The target is a DUF1918 domain-containing protein from Micrococcaceae: MPVDKNTVVHSCHELTAGDEIVARSMGSLVHRGRVAERVPDHGLFWIMDELSGGRRLLDMSDLEIVRVPSAAIPANTNTEQTAD

The starting binder is a 119-residue nanobody: QVQLVESGGGLVQAGGSLRLSCAASGYTSSILFIGWYRQAPGKERELVAGIVIRRGSPYYADSVKGRFTISRDNAKNTVYLQMNSLKPEDTAVYYCAAHIYYGPNPEYWGQGTQVTVSS

In silico complex, binder last:
């Protein structure tokens, strides 16, 4: 169902292909993109960087992953999604 | 700037074994995960086995679980894929890839090595 606010993700099983995420390391945003593929049970998943379209493998054990509204919002504001 | 050199491919009869090597050099401290991928003619490249370097956590696709074993030699920055009980459907070009924590180039790939399993 639609995501209407930022949600911290604790497991790859909570992610679905197409989910928009930001990744933080030590409080700083280091990656942003759309989930492409997961490796369940290992904490690994691929994203497509929305700016460049490139693939990057992320490890949830090293990052704070936040799911954001599917209608992408500029990085300085992640406060709203018009659901449905 | 990570370089990967693969070796160990070849022709083997069904039921046989091969051991692939993936030697990494360059800025290897940046590597998150080394994966073995394979691509058969007319099919998409698929991840079959891999290892998270810092945790030592192995991954195996269901199609190879129990037959393939991944290991590494930290002193040599080399990852091995031991392939046992090979089947004709394992025939493919096998690639190793290094997936990077940070930086502008997220992935580095080897040249590929052919594995052919005949009956």
């Amino acid at each position: 169902m639609p995501v209407d606010k930022n949600t911290v993700v604790h497991s790859c099983h909570e992610l679905t292909a197409g989910d928009e995420i930001v990744a933080r390391s030590m409080g700083s945003l280091v990656h942003r993109g759309r989930v492409a593929e997961r490796v369940p049970d290992h904490g690994l998943f691929w994203i497509m960087d929305e700016l460049s379209g490139g693939r990057r493998l992320l490890d949830m054990s090293d990052l704070e992953i936040v799911r954001v509204p599917s209608a992408a919002i500029p990085a300085n504001t992640n406060t709203e999604q018009t659901a449905d | 700037q990570v370089q990967l050199v693969e070796s160990g491919g070849g022709l083997v009869q069904a039921g046989g074994s091969l051991r692939l090597s993936c030697a990494a050099s360059g800025y290897t401290s940046s590597i998150l995960f080394i994966g073995w991928y394979r691509q058969a003619p007319g099919k998409e490249r698929e991840l079959v086995a891999g290892i998270v370097i810092r945790r030592g956590s192995p991954y195996y696709a269901d199609s190879v679980k129990g037959r393939f074993t991944i290991s590494r030699d930290n002193a040599k920055n080399t990852v091995y894929l031991q392939m046992n009980s090979l089947k004709p459907e394992d025939t493919a070009v096998y690639y190793c890839a290094a997936h990077i924590y940070y930086g502008p180039n997220p992935e580095y790939w080897g040249q590929g090595t052919q594995v052919t399993v005949s009956s």

The site spans target strand residues S25, V30, H31, L44, W46, R55 to L57 and D59, plus loop residues H42, S52 and S61 to L63. At the start, the binder's CDR1 rests on the patch around target L57, CDR2 reaches H42, D59 and S61, and CDR3 runs along R56. All structures and binding effects here are computed, and none is measured.

Numbering is sequential along each chain, with no antibody scheme. Changes are always in the binder, and each mutant is built on and compared with the best design so far.

## Mutant 1: F33I/P104M

F33I/P104M is less likely to bind than the starting design, by the model. Binder F33 lies against target L44 and L57, while P104 only grazes target R56. The mutant has no reliable placement, so its contacts are unknown. A shorter, branched side chain at 33 may fit poorly, or the loop may miss proline's stiffness.

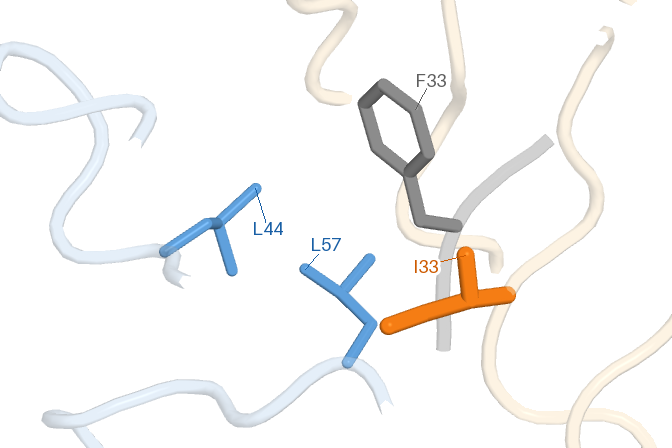
F33I beside target L44 and L57, with the old side chain gray, the new one orange and target residues blue. Here and below, any dashes link polar atoms that lie close in one sampled model; the text goes by what most predictions agree on, which may be fewer bonds.

## Mutant 2: I100D/G103Q

The calculation disfavors I100D/G103Q. Binder I100 brushes target R56 and L57, and the backbone of G103 hydrogen-bonds to R56. Aspartate near arginine sounds attractive, but no convincing complex emerges. Glutamine may restrict a backbone shape that glycine allows, and a charge may sit badly beside L57.

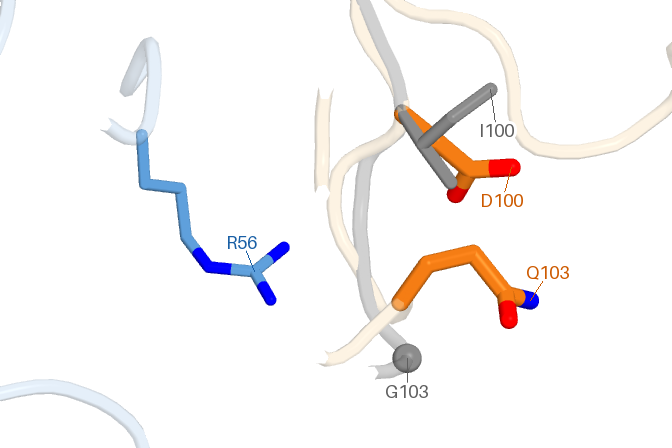
I100D/G103Q laid onto the earlier design's pose, near target R56.

## Mutant 3: Y59A/H99M

Y59A/H99M comes out far behind in the prediction. Binder Y59 covers target V39 and H42, and H99 sits against target L57. Alanine removes most of a side chain, while methionine gives up a flat, polar ring. The model cannot place the mutant with confidence, and either loss could be responsible.

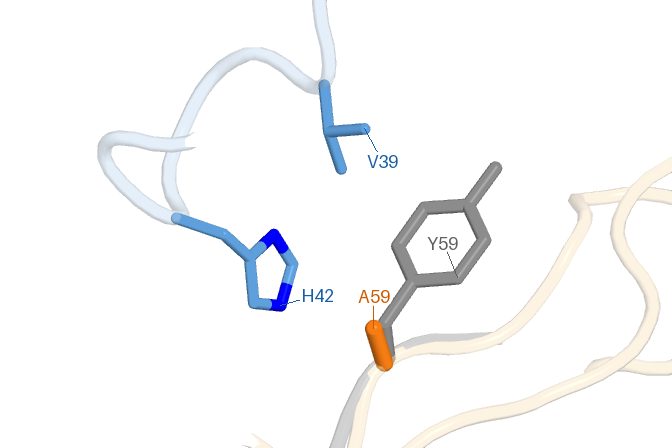
Y59A laid onto the earlier design's pose, with target V39 and H42.

## Mutant 4: I100M/P106G

Predicted affinity increases with I100M/P106G. Where I100 hardly reaches the target, M100 makes a backbone hydrogen bond to target R56. G106 gives up most of proline's contact with target R55 and R56. Removing a branch near the backbone and a rigid ring plausibly lets CDR3 settle against the strand, though neither change is tested alone.

Both are carried forward. In this design, binder H99 also touches target W46, and binder E107 hydrogen-bonds to W46 and forms a salt bridge with target R55.

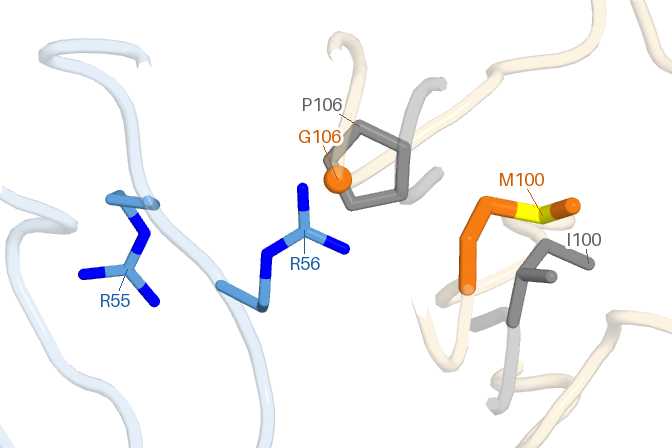
I100M/P106G next to target R55 and R56.

## Mutant 5: R55Y/N105Q

R55Y/N105Q is expected to reduce affinity. Binder R55 forms a salt bridge with target D59 and hydrogen-bonds to S61 and the backbone of H42. Tyrosine trades that network for a hydrogen bond to target D62. Position 105 just skims target R56 before and after, so the lost arginine is the likelier cause.

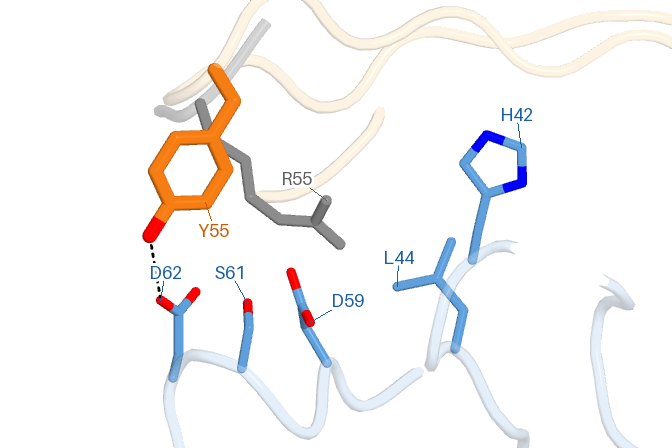
R55Y among target H42, L44, D59, S61 and D62.

## Mutant 6: H99L/E107V

With H99L/E107V, predicted affinity decreases sharply. Binder H99 rests on target W46 and L57, and E107 engages target W46 and R55. Leucine and valine are hydrophobic, and valine can supply neither glutamate's hydrogen bond nor its charge. That may explain why no dependable binding mode is found.

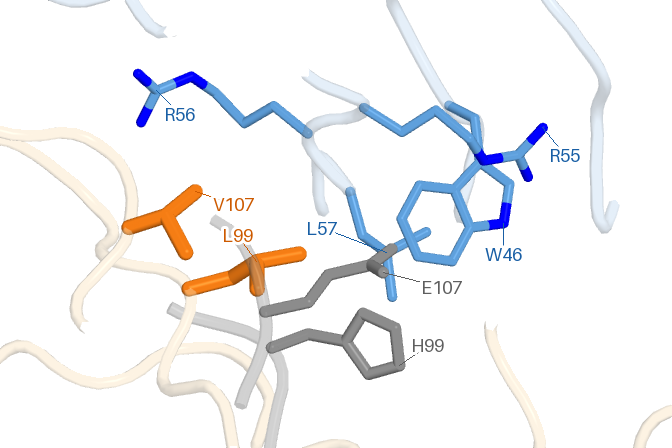
H99L/E107V with target W46, R55, R56 and L57.

## Mutant 7: M100L/G106Y

M100L/G106Y falls behind in the prediction. Y106 gains contact with target H31 and R56, but L100 loses the backbone hydrogen bond to R56 and holds no lasting contact. Binder G103 also loses its bond to R56, and E107 its bond to target W46. The added bulk or the branched leucine seems to shift CDR3, costing more than the new packing returns.

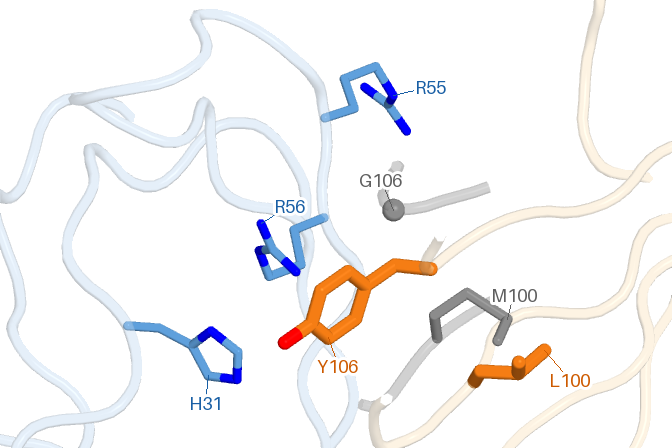
M100L/G106Y near target H31, R55 and R56.

## Mutant 8: L32D/E107D

By the model, L32D/E107D is less likely to bind, and its position on the target is uncertain. Binder L32 nestles against target L57, L58 and D59, so aspartate would put a negative charge beside leucines and another acid. D107 keeps glutamate's charge but may be too short to reach target W46 and R55.

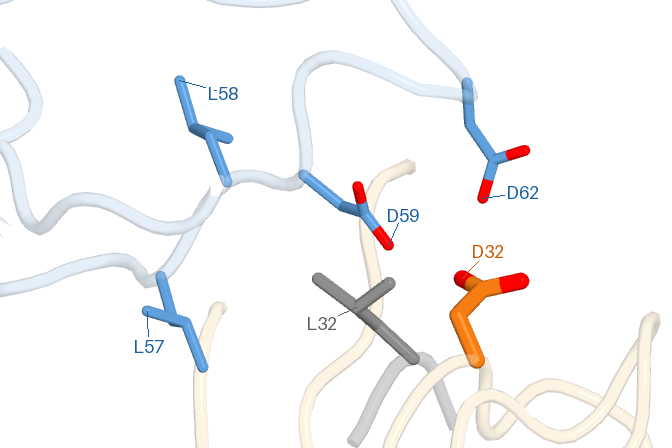
L32D facing target L57, L58, D59 and D62.

## Mutant 9: H99R/Y101F

H99R/Y101F is strongly disfavored by the calculation. Arginine replaces the binder histidine lying on target W46 and L57, bringing a positive charge near the target's own arginines. Binder Y101 touches and hydrogen-bonds to target D62, and phenylalanine has no polar group to offer that acid. Both are plausible costs, but no trustworthy structure separates them.

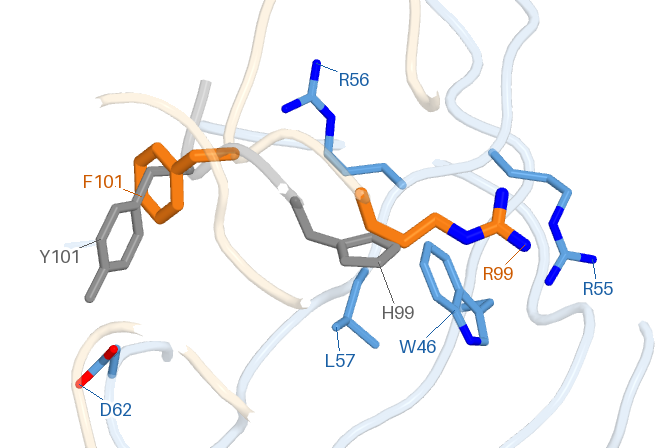
H99R/Y101F with target W46, R55, R56, L57 and D62.

## Mutant 10: P104N/E107Y

A large drop in affinity is expected from P104N/E107Y. Binder P104 has only glancing contact with target S52 and R56, so any value it has probably lies in shaping the loop. Tyrosine at 107 cannot replace the salt bridge to target R55. The model settles on no clear arrangement.

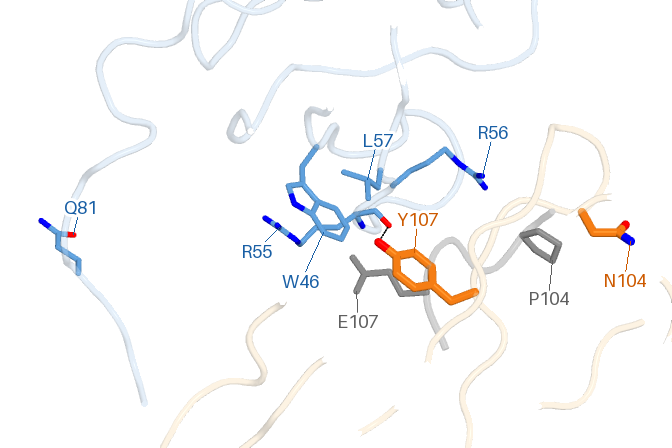
P104N/E107Y with target W46, R55, R56, L57 and Q81.

## Mutant 11: P104S/E107D

P104S/E107D is much less likely to bind, by the model, which again leaves the complex unresolved. Serine loosens the loop, and aspartate pulls the acid back from target W46 and R55. Keeping the charge at 107 is not enough here, although the missing proline could also account for the result.

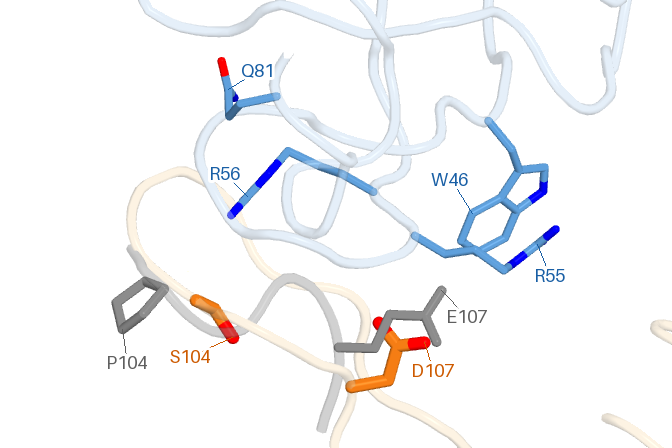
P104S/E107D near target W46, R55, R56 and Q81.

## Mutant 12: R55S/P104H

The prediction puts R55S/P104H far behind, with no credible docked position. Serine is uncharged and too short to span target H42, D59 and S61 as the binder's arginine does. Histidine also removes the backbone constraint at 104, so the damage cannot be assigned to one change.

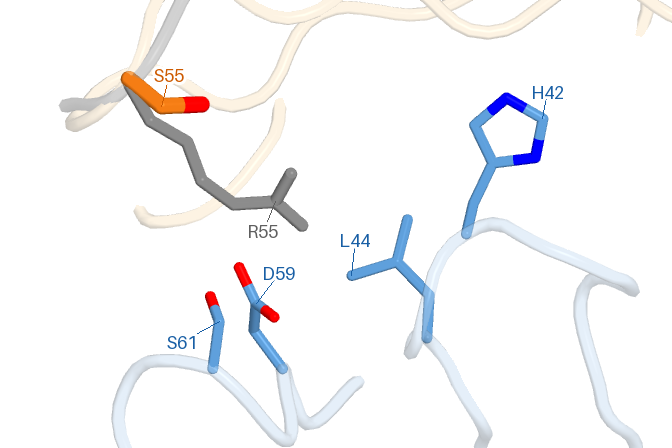
R55S laid onto the earlier design's pose, with target H42, L44, D59 and S61.

## Mutant 13: L32V/R55N

Predicted affinity decreases for L32V/R55N. Valine keeps a smaller hydrophobic group facing target L57. Asparagine can donate hydrogen bonds but cannot form a salt bridge with target D59, making it the more suspect change. This is inferred from the old contacts, since the mutant's placement is unreliable.

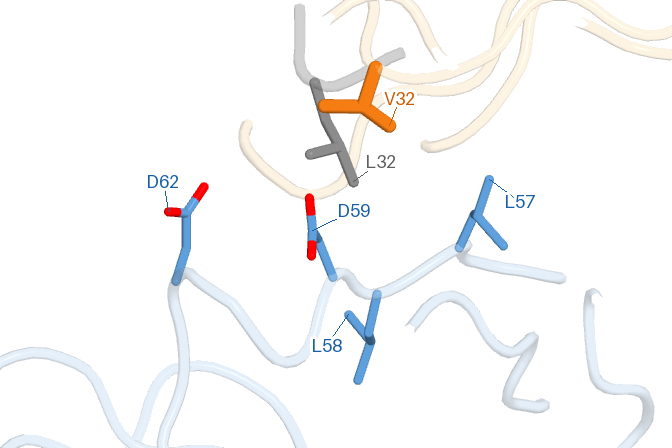
L32V beside target L57, L58, D59 and D62.

## Mutant 14: L32P/Y102L

L32P/Y102L is disfavored by the calculation, and no firm pose results. Proline may distort CDR1 where binder L32 meets target L57 to D59. Binder Y102 only brushes target H31 and R56 at this stage, so its contacts say little about the effect of leucine.

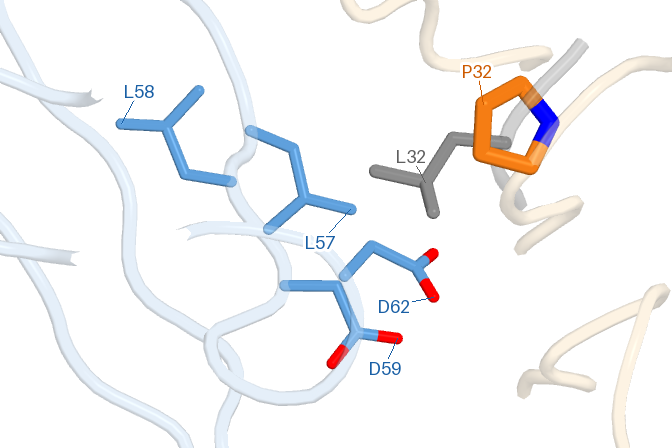
L32P against target L57, L58, D59 and D62.

## Mutant 15: R55K/G106Y

R55K/G106Y is expected to reduce affinity greatly. Lysine keeps the positive charge but lacks arginine's broad, flat head, which reaches target H42, D59 and S61 together. Tyrosine again adds bulk at 106, beside target R55 and R56. Without a well-defined complex, either remains a candidate cause.

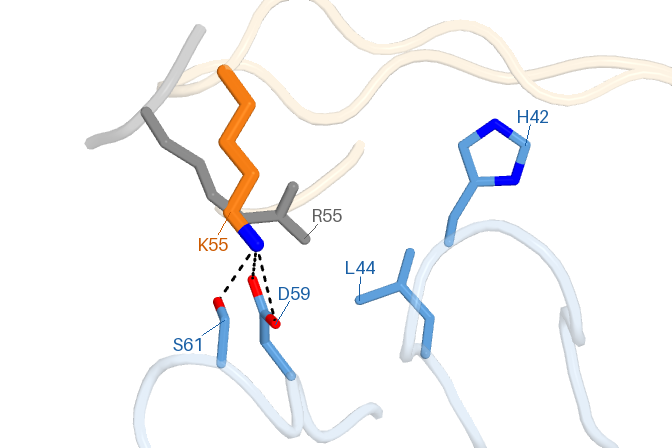
R55K with target H42, L44, D59 and S61.

## Mutant 16: Y59L/Y101K

Y59L/Y101K comes out ahead in the prediction. L59 keeps contact with target H42 but leaves V39, and binder P58 loses its backbone bond to H42. K101 gives up tyrosine's contacts with target D62, keeps the backbone hydrogen bond to target H31 and adds one to R56. Closer backbone pairing may outweigh the losses, though the contacts do not fully explain the gain. Both changes are kept.

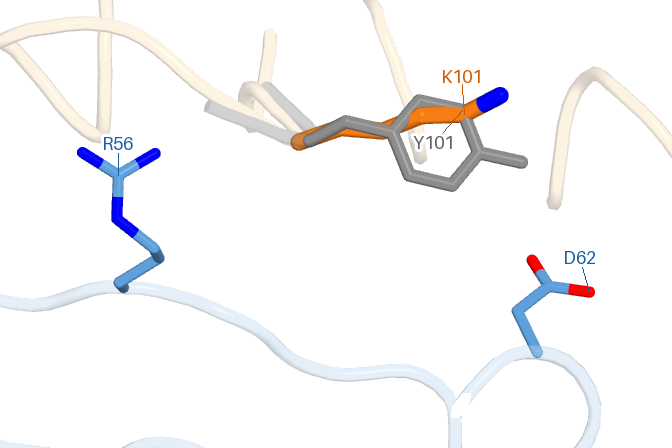
Y101K near target R56 and D62.

## Mutant 17: L32S/G106N

Predicted affinity decreases steeply with L32S/G106N. N106 looks productive, hydrogen-bonding to target S52, R56 and the backbone of G54 and R55, and binder R54 now touches target D62. However, S32 lets go of target L57 to D59, and binder V52 comes off target L44. The new polar contacts apparently cannot make up for the lost hydrophobic packing.

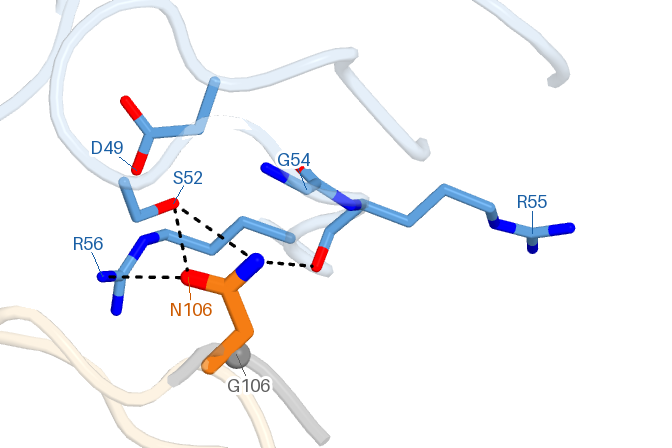
G106N among target D49, S52, G54, R55 and R56.

## Mutant 18: L32V/F33M

The calculation favors L32V/F33M. Both smaller side chains stay on target L57, while position 32 leaves L58 and D59 and position 33 leaves L44. Elsewhere, binder K101 now lies against target D62 and forms a salt bridge with it, and binder R54 hydrogen-bonds to the backbone of target S61.

A slimmer CDR1 may let the other loops move closer. The pair is carried forward, and the tolerance of valine here points toward R55N as the trouble in mutant 13.

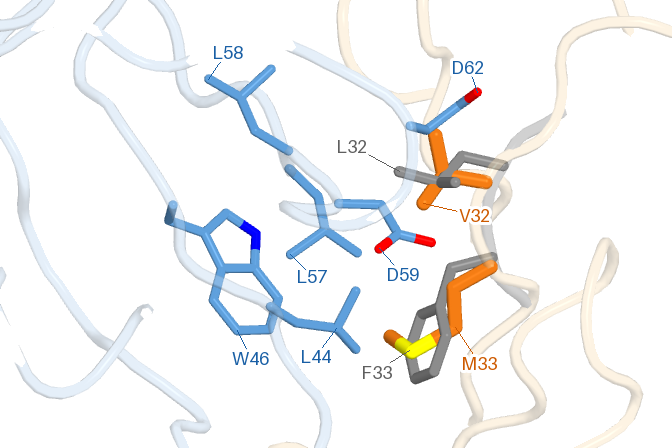
L32V/F33M with target L44, W46, L57, L58, D59 and D62.

## Mutant 19: V52I/G106P

V52I/G106P is far less likely to bind, by the model, and cannot be placed convincingly. Binder V52 sits on target L44, where a larger isoleucine may crowd the fit. Proline at 106 restores the stiffness removed in mutant 4 and could disturb CDR3's pairing with target R56.

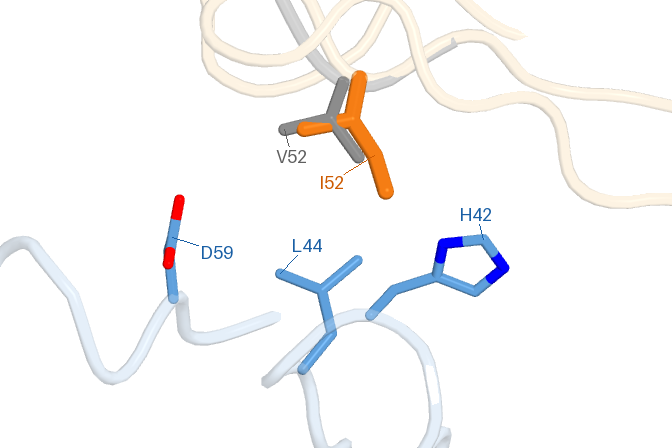
V52I next to target H42, L44 and D59.

## The best design and what the target wants

The best design overall is mutant 18, carrying L32V/F33M/Y59L/I100M/Y101K/P106G. It comes out far ahead of the start in the prediction, with moderate confidence in its modelled interface.

Its sequence is: QVQLVESGGGLVQAGGSLRLSCAASGYTSSIVMIGWYRQAPGKERELVAGIVIRRGSPLYADSVKGRFTISRDNAKNTVYLQMNSLKPEDTAVYYCAAHMKYGPNGEYWGQGTQVTVSS

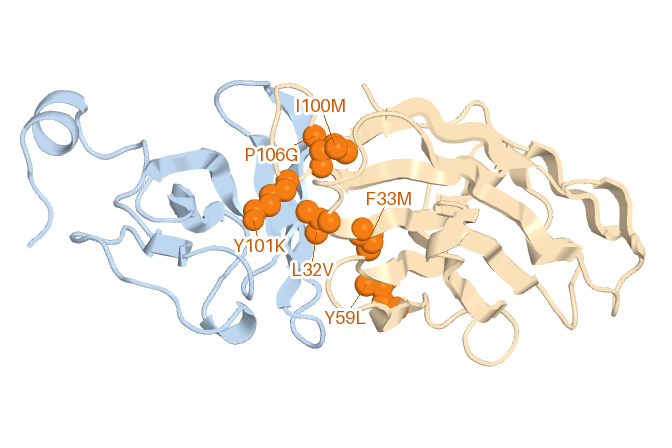
The whole final complex, with the target pale blue, the binder pale orange and side chains that differ from the start as orange spheres.

Since every change came paired, preferences at single positions are inferences. The predictions favor a CDR3 that lies along target R56, hydrogen-bonding through the backbone of M100, Y102 and G103, with a flexible glycine at 106. Binder Y102 also reaches target S25 and V30, and the K101 backbone bonds to target H31.

They favor modest hydrophobic side chains around that core: V32 and M33 on target L57, V52 on L44 and L59 on H42, with the H99 ring against W46 and L57. Charged partners complete the interface. Binder R55 pairs with target D59, K101 with target D62 and E107 with target R55, while binder R54 hydrogen-bonds to target S61.

The predictions argue against polar residues or proline at 32, and against bulk or rigidity at 106. Every mutant that replaces binder R55, H99, P104 or E107 falls behind, even those with charge-preserving swaps. Extra contacts at 106 are not favored when the packing or backbone bonds elsewhere are lost.